# Antibody variants against a PIN family toxin

Our target was a putative bacterial toxin-antitoxin system toxin component of the PIN family: MIRAIIDTNVLMSGIFWSGMPAKILDAWQEKKIKVVISPDILEEYTRVSKILSKKYSGVDIMPIIDLITIYSELFTPQPLPTSVSRDPDDDKFLALAIAANCKIIITGDRDLLDIQNYAGVTCIKPIDFIKLYLEKK

The starting antibody Fv, with each chain numbered sequentially, was: VH: QVQLVQSGAEVKKPGASVKVSCKGSGYTFSDYAIHWVRQAPGQRLEWIGEINLSDLDIKYNQKFKGRVTLTVDISASTAYMELSSLRSEDTAVYYCARAQGLLGMDIWGQGTLVTVSS VL: DVVMTQSPLSLPVTPGEPASISCRSSQSILGGLSFLKFNWYLQKPGQSPQLLIYGISFRFSGVPDRFSGSGSGTDFTLKISRVEAEDVGVYYCMQRTLTSTTFGQGTKVEIK

The two are predicted to dock like this:
Amino acid sequence: MIRAIIDTNVLMSGIFWSGMPAKILDAWQEKKIKVVISPDILEEYTRVSKILSKKYSGVDIMPIIDLITIYSELFTPQPLPTSVSRDPDDDKFLALAIAANCKIIITGDRDLLDIQNYAGVTCIKPIDFIKLYLEKK
Amino acid sequence: QVQLVQSGAEVKKPGASVKVSCKGSGYTFSDYAIHWVRQAPGQRLEWIGEINLSDLDIKYNQKFKGRVTLTVDISASTAYMELSSLRSEDTAVYYCARAQGLLGMDIWGQGTLVTVSS
Amino acid sequence: DVVMTQSPLSLPVTPGEPASISCRSSQSILGGLSFLKFNWYLQKPGQSPQLLIYGISFRFSGVPDRFSGSGSGTDFTLKISRVEAEDVGVYYCMQRTLTSTTFGQGTKVEIK
Repeated sequence: MIRAIIDTNVLMSGIFWSGMPAKILDAWQEKKIKVVISPDILEEYTRVSKILSKKYSGVDIMPIIDLITIYSELFTPQPLPTSVSRDPDDDKFLALAIAANCKIIITGDRDLLDIQNYAGVTCIKPIDFIKLYLEKK
Repeated sequence: QVQLVQSGAEVKKPGASVKVSCKGSGYTFSDYAIHWVRQAPGQRLEWIGEINLSDLDIKYNQKFKGRVTLTVDISASTAYMELSSLRSEDTAVYYCARAQGLLGMDIWGQGTLVTVSS
Repeated sequence: DVVMTQSPLSLPVTPGEPASISCRSSQSILGGLSFLKFNWYLQKPGQSPQLLIYGISFRFSGVPDRFSGSGSGTDFTLKISRVEAEDVGVYYCMQRTLTSTTFGQGTKVEIK
């Protein structure tokens, strides 16, 4: 079971759309991945899910966010000592990776992907994670 | 509105092939998967397969593997199911359905009756 | 592959009375978001199937609150608190795995 942090857009894309993010969530359901979260990341999940629920009627995803919390490892990280990402709002993903000793952040965000091996942490696209960790035997 | 519209009823002889079309409108067709499900008279729903339109990954029910082909024309927002070597027990209503990620098949086509008789 | 077994297969009901439909899966639904892969569908007479319940217990938009779903592991239940004439049709449970999608046999609900 691989421990990973999933950025907000990957999670939401996996819930609402078909594609590589949905395959990440399938791997989570099959217990190939353990998702790591923090209060700050969960707040962002909640905020973005409210926006998307208004856009895509028929489904309330707030109960899904609650269940994500139940099935995830929760850590409360300290802020990074200095800003690392070009977008400081993304530093919470790196702070969590360090606090949880989680080496993988699954993201499509260029600001995170441009960070190379910060404290042993790998930021990786959904398609590359699938190829490297899920499709290899 | 969001809808899937299927091609009309078909009558076929044993050994022939049939190709059923499923046209999506009112949404971004390539963001979803299309499932195919059939229902013989008086029988349960039976899953045939799915095509994930974002990466063209295809999964078939093993019962139909070798006889069924799923294809898509994304520019026409149209999915196709072709079933070959038809038998009388293939007489059924064939449905297409859109799947929204993890949330199930939320939009279904009207169904296409395929009758196989000699 | 997964086998889905519904009970009963035929359910004659009196309007205003409750109804309960059971579904048993040969493969357990556990952990992560796997609960989202269990759904209930209703096929009214002469119509295409329609999504009724997704994720075991969440009503799809427009579904009346007299419908409720529950269950875990291998055992799932759909309840209708007070059956109405428009509720007649065949109810199907469904489970999706990584490789397949499987429906139950259907439960025909009809007014007796």

All the structures here were predicted, and every change in binding came from a computer's assessment of them, with nothing measured.

## CDR-L2, CDR-H3 and the VL framework

The first variant had tyrosine in place of VL Phe58, a CDR-L2 residue that lay against the target's Pro63 and Leu67. This variant was predicted to lose affinity, so the starting design stayed as the parent sequence. No reliable bound structure emerged, and I can only suggest that the added hydroxyl was a poor match for two nonpolar partners.

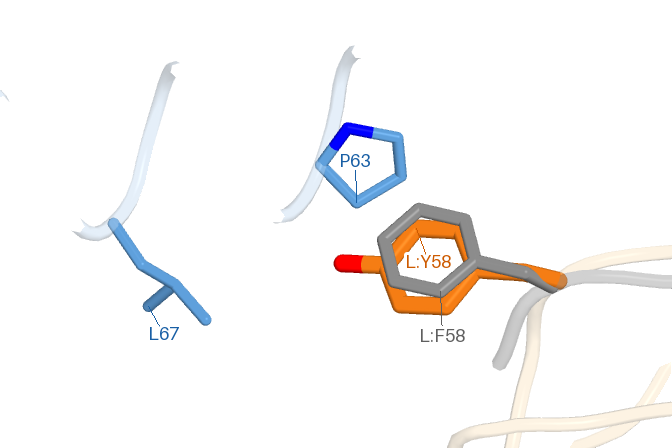
Tyrosine (orange) in place of VL Phe58 (gray), with the target's Pro63 and Leu67 in blue. In every panel, a dashed line is a polar contact in that particular model; a bond that most other predictions lack is treated as absent in the text.

Next came leucine in place of VH Gly101 in CDR-H3, where the glycine just grazed the target from Gly14 to Ser18. When leucine was introduced, the modelled complex was weaker, and the mutation was dropped. The variant could not be placed on the target with confidence. Possibly the loop ran too close to the target to accommodate a side chain, or needed glycine's backbone freedom.

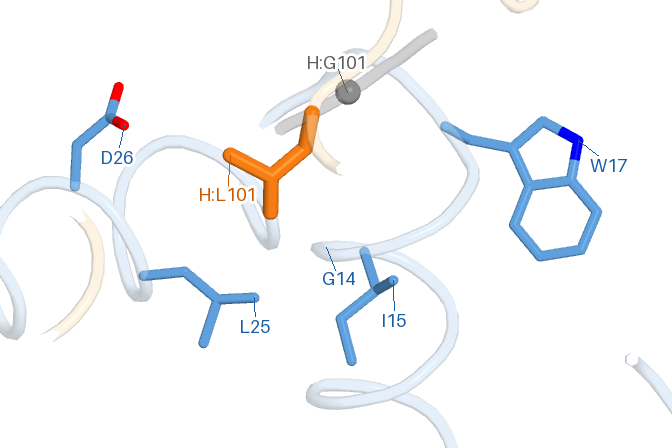
Leucine in place of VH Gly101, overlaid on the parent's pose, with the target's Gly14, Ile15, Trp17, Leu25 and Asp26.

Then we had a pair, lysine in place of VL Gly31 and aspartate in place of VL Tyr54. The glycine, in CDR-L1, made only faint contact with the target's Gln29, Lys31 and Tyr71. The tyrosine, a framework residue, rested on target Val59 and hydrogen-bonded to the backbone of target Asp60. The predicted call was reduced binding, and the parent sequence stood. The bound arrangement was uncertain. Trading an aromatic ring for a negative charge beside a valine and another aspartate looked unfavorable, but either mutation could have been responsible.

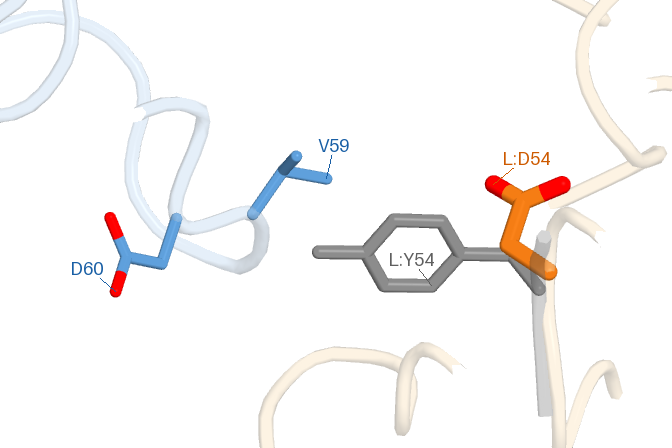
Aspartate in place of VL Tyr54, overlaid on the parent's pose, with the target's Val59 and Asp60.

## CDR-L1 and the target's helices

The next variant carried proline in place of VL Leu36, which leaned on Ile64 in a target helix. The proline variant lost affinity in the prediction and was set aside. There was no trustworthy pose to inspect, although proline restricts the backbone and has less reach than leucine, so it may have disturbed both the loop and its nonpolar contact.

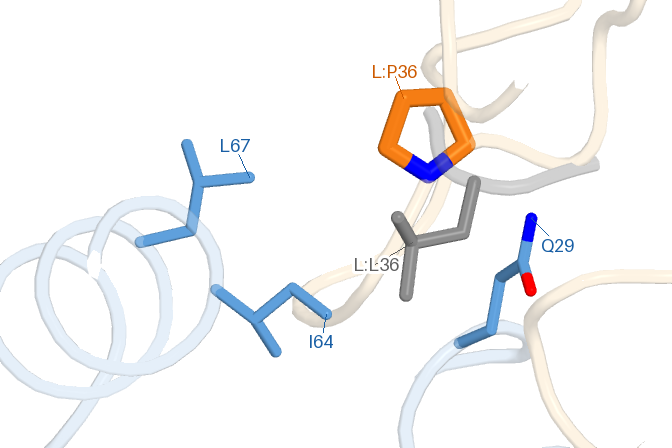
Proline in place of VL Leu36, with the target's Gln29, Ile64 and Leu67.

After that, phenylalanine went in place of both VL Leu33 and VL Tyr54. The leucine had sat against the target's Leu25, Trp28 and Ile68, and the tyrosine against its Val59 and Asp60. With both mutations introduced, the computed complex was about as tight as before, and the parent sequence was retained.

VL Phe33 packed only against target Trp28, while VL Phe54, lacking the hydroxyl, lost its hydrogen bond and merely brushed the target. Elsewhere, VH Tyr32 gained packing and a hydrogen bond with target Trp17, and VL Leu36 reached target Leu67. The gains and losses may have cancelled.

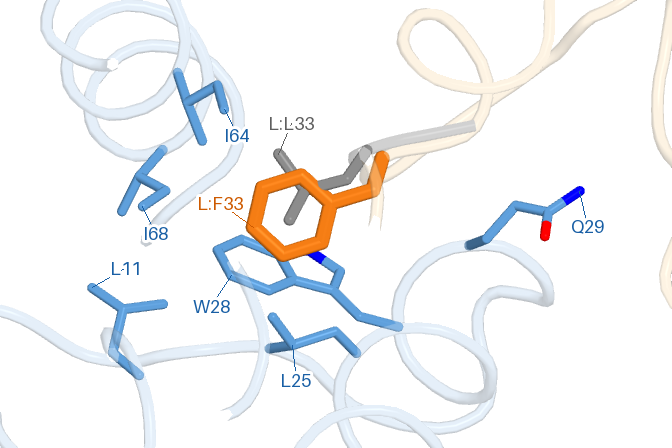
Phenylalanine in place of VL Leu33, with target residues including Leu25, Trp28 and Ile68.

Another variant combined methionine in place of the same VL Leu33 with lysine in place of VH Asp31. That aspartate, in CDR-H1, had packed against and hydrogen-bonded to target Trp17, and shared a backbone hydrogen bond with target Ser18. The predicted call was essentially no effect on binding, so neither mutation was kept.

The lysine preserved the packing and the backbone bond, neither of which requires an acid, and VH Tyr32 supplied a hydrogen bond to target Trp17 instead. The methionine touched the target's Trp28, Gln29 and Ile68, some neighboring CDR-L1 packing was lost, and VL Lys37 switched its salt bridge from target Asp26 to Glu30. One sizeable nonpolar residue at VL position 33 seemed much like another.

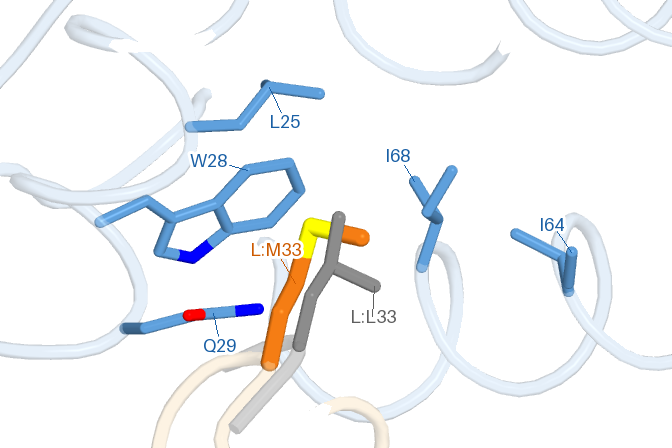
Methionine in place of VL Leu33, with the target's Leu25, Trp28, Gln29, Ile64 and Ile68.

Then came glutamine in place of VH Ala99, which scarcely reached target Ser18, together with glycine in place of VL Leu33, the residue lying on the target's Leu25, Trp28 and Ile68. This variant gained a great deal of predicted affinity and became the parent sequence.

The glutamine still hardly met target Ser18, and the glycine only skimmed target Gln29, so their own contacts did not explain the gain. Further away, VH Gly101 formed a backbone hydrogen bond with target Phe16 and VH Tyr32 engaged target Trp17, while the losses included the salt bridge from VH Asp57 to target Lys23. Removing bulk may have let the antibody settle differently, but this variant alone could not separate the two mutations.

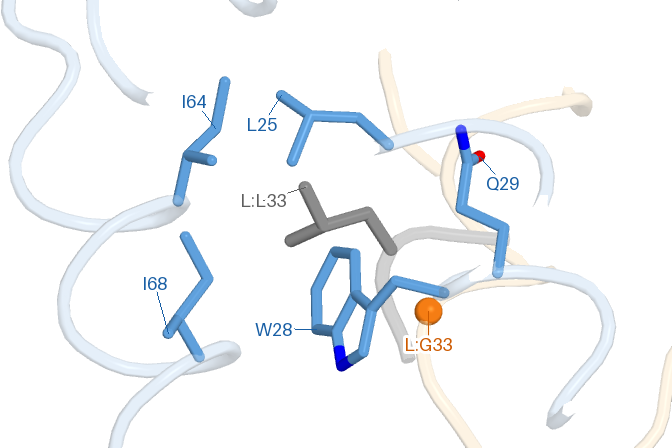
Glycine in place of VL Leu33, with the target's Leu25, Trp28, Gln29, Ile64 and Ile68.

On that background we had arginine in place of VL Lys37, which by then made only glancing contact with the target's Asp26, Gln29 and Glu30. When arginine was introduced, the modelled complex was tighter, and the mutation joined the parent sequence. The arginine formed salt bridges with both acids and lay against the glutamine, while VH Leu102 and VH Leu103 picked up target Ile64. The charge was unchanged, so the likely advantage was arginine's reach and its broad guanidinium group, which can span acids one helical turn apart.

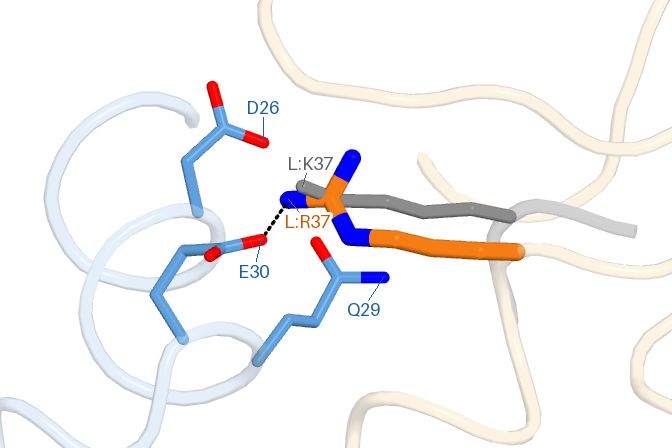
Arginine in place of VL Lys37, with the target's Asp26, Gln29 and Glu30.

The following variant put leucine back in place of VL Gly33, which sat at the edge of contact with the target's Trp28, Gln29 and Leu67. The predicted call was sharply reduced binding, and the glycine stayed. Leucine packed against all of those residues, yet VL Leu36 lost target Trp28 and VL Tyr54 lost target Ile64. Here position 33 was changed alone, and more packing at that spot came with a much poorer design. I would infer that the side chain hindered the surrounding fit, or that the loop preferred a shape open to glycine.

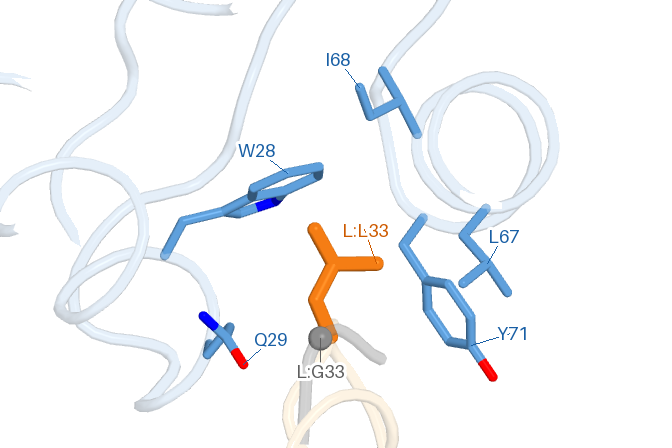
Leucine in place of VL Gly33, with the target's Trp28, Gln29, Leu67, Ile68 and Tyr71.

## The target's Val59, Ile64 and Leu67

Next, isoleucine in place of VH Leu103 arrived with valine in place of VL Phe35. The leucine had contacted the target's Val59 and Ile64, and the phenylalanine its Leu67. This variant was predicted to gain affinity, and both mutations were carried forward. The isoleucine kept only target Val59, the valine kept target Leu67, and VL Leu36 let go of target Trp28, so the contacts offered no clear explanation. Compact, beta-branched side chains may have steadied the loops, though neither mutation was tested alone.

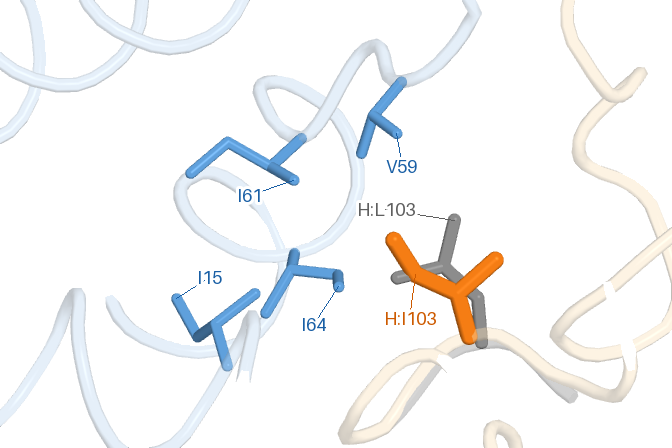
Isoleucine in place of VH Leu103, with the target's Ile15, Val59, Ile61 and Ile64.

We then had tyrosine in place of VL Leu36, which now rested on the target's Ile64 and Leu67. With tyrosine introduced, the computed complex was far weaker, and the leucine remained. The ring kept both contacts and added a hydrogen bond to the backbone of target Ile64. However, VH Gln100 and VH Gly101 lost their hydrogen bonds to the backbone of target Phe16, and VL Val35 came off target Leu67. The larger residue probably shifted the interface at the expense of CDR-H3. Together with the proline result, this suggested a site suited to leucine's size and shape.

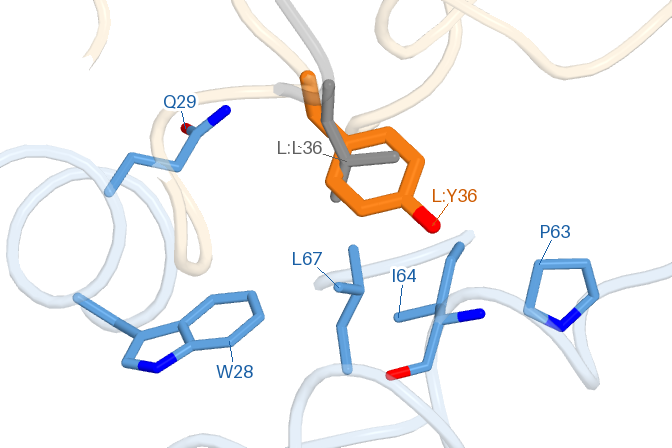
Tyrosine in place of VL Leu36, with the target's Trp28, Gln29, Pro63, Ile64 and Leu67.

## The VH loops around the target's Trp17 and Ser18

Over in CDR-H1, histidine went in place of VH Tyr32, which packed against target Trp17 and hydrogen-bonded to it. The predicted call was little change in binding, and the parent sequence kept its tyrosine. Histidine held the packing without the hydrogen bond, which suggested that this bond contributed little.

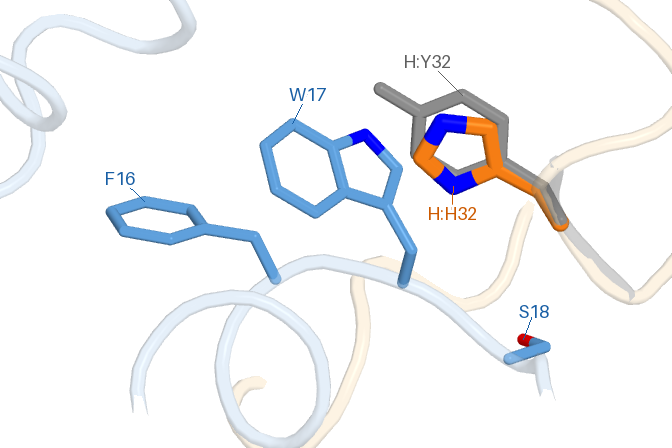
Histidine in place of VH Tyr32, with the target's Phe16, Trp17 and Ser18.

Another pair was tyrosine in place of VH Asp31 and tryptophan in place of VH Leu102. The aspartate contacted the target's Trp17 and Ser18. The leucine nestled among the target's Ile15, Leu25 and Ile64, with a backbone hydrogen bond to that Ile15. This variant lost predicted affinity and was not retained.

The tyrosine reproduced the aspartate's contacts. The tryptophan kept the backbone bond but traded packing on target Ile15 for target Trp28 and Gln29. Meanwhile VL Phe58 lost target Leu67, and VL Gly32 gained a hydrogen bond to target Tyr71. Crowding by the indole was plausible, but the tyrosine could not be cleared of a role.

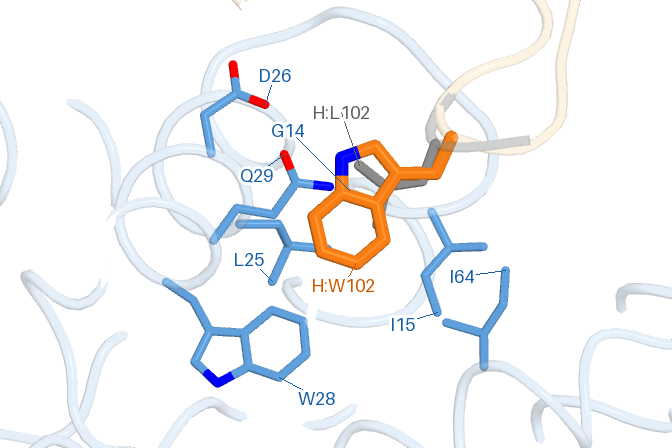
Tryptophan in place of VH Leu102, with target residues including Ile15, Leu25, Trp28, Gln29 and Ile64.

Then came aspartate in place of VH Asn52, with leucine in place of VL Gly33. The asparagine hydrogen-bonded to the backbone of target Ser18, and the glycine's backbone to target Gln29. When both were introduced, the modelled complex was weaker, leaving the parent sequence unchanged.

The aspartate still bonded to target Ser18, but the nearby hydrogen bonds rearranged, with VH Ala33 and VH Ser54 losing theirs to that serine and VH Asp31 gaining one. The leucine kept the backbone bond and pressed on the target's Trp28 and Gln29, while VH Leu102 lost target Ile64. Leucine had already been costly alone, so it was the likelier cause, and the aspartate's effect remained unresolved.

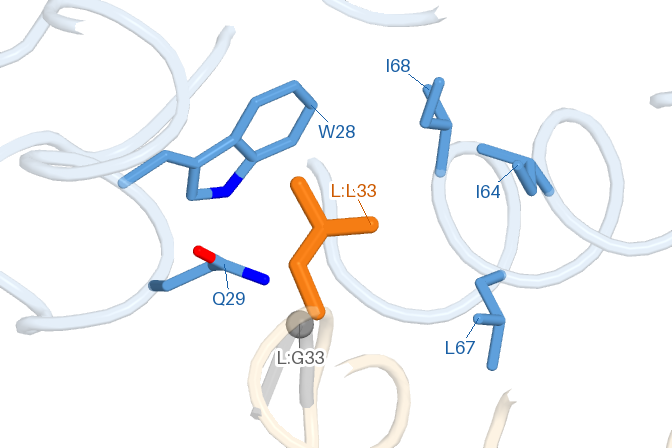
Leucine in place of VL Gly33, with the target's Trp28, Gln29, Ile64, Leu67 and Ile68.

## The interface as a whole

The best design carried VH Gln99 and Ile103 with VL Gly33, Val35 and Arg37. Its interface was modelled with confidence, and it was predicted to bind far better than the start.

Its sequence was: VH: QVQLVQSGAEVKKPGASVKVSCKGSGYTFSDYAIHWVRQAPGQRLEWIGEINLSDLDIKYNQKFKGRVTLTVDISASTAYMELSSLRSEDTAVYYCARQQGLIGMDIWGQGTLVTVSS VL: DVVMTQSPLSLPVTPGEPASISCRSSQSILGGGSVLRFNWYLQKPGQSPQLLIYGISFRFSGVPDRFSGSGSGTDFTLKISRVEAEDVGVYYCMQRTLTSTTFGQGTKVEIK

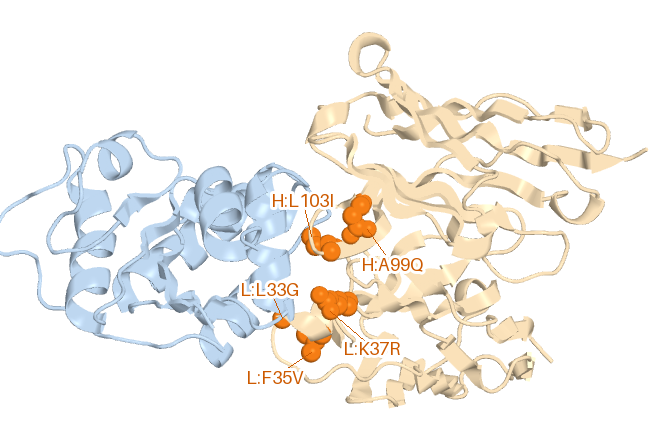
The whole final complex, with the target pale blue, the binder pale orange and the side chains that differ from the start as orange spheres.

So what did this target want? Along its stretch from Ile15 to Ser18, the predictions favored hydrogen bonds, largely involving backbone, from VH residues 31, 33, 52, 54 and 100 to 102. They preferred glycine at VH 101 and accepted either tyrosine or histidine at VH 32. Against the target's nonpolar surface, they favored moderate aliphatic side chains: leucine at VH 102 and VL 36, and the pairing of VH Ile103 with VL Val35, flanked by the rings of VL Tyr54 and Phe58. For charge, they favored arginine at VL 37 facing the target's Asp26 and Glu30, while VH Asp55, never varied, paired with target Lys23.

The predictions argued most strongly for glycine over leucine at VL 33 and against tyrosine at VL 36. They also disfavored proline at VL 36, tyrosine at VL 58 and leucine at VH 101, with less certain warnings, from paired mutations, against aspartate at VL 54 and tryptophan at VH 102.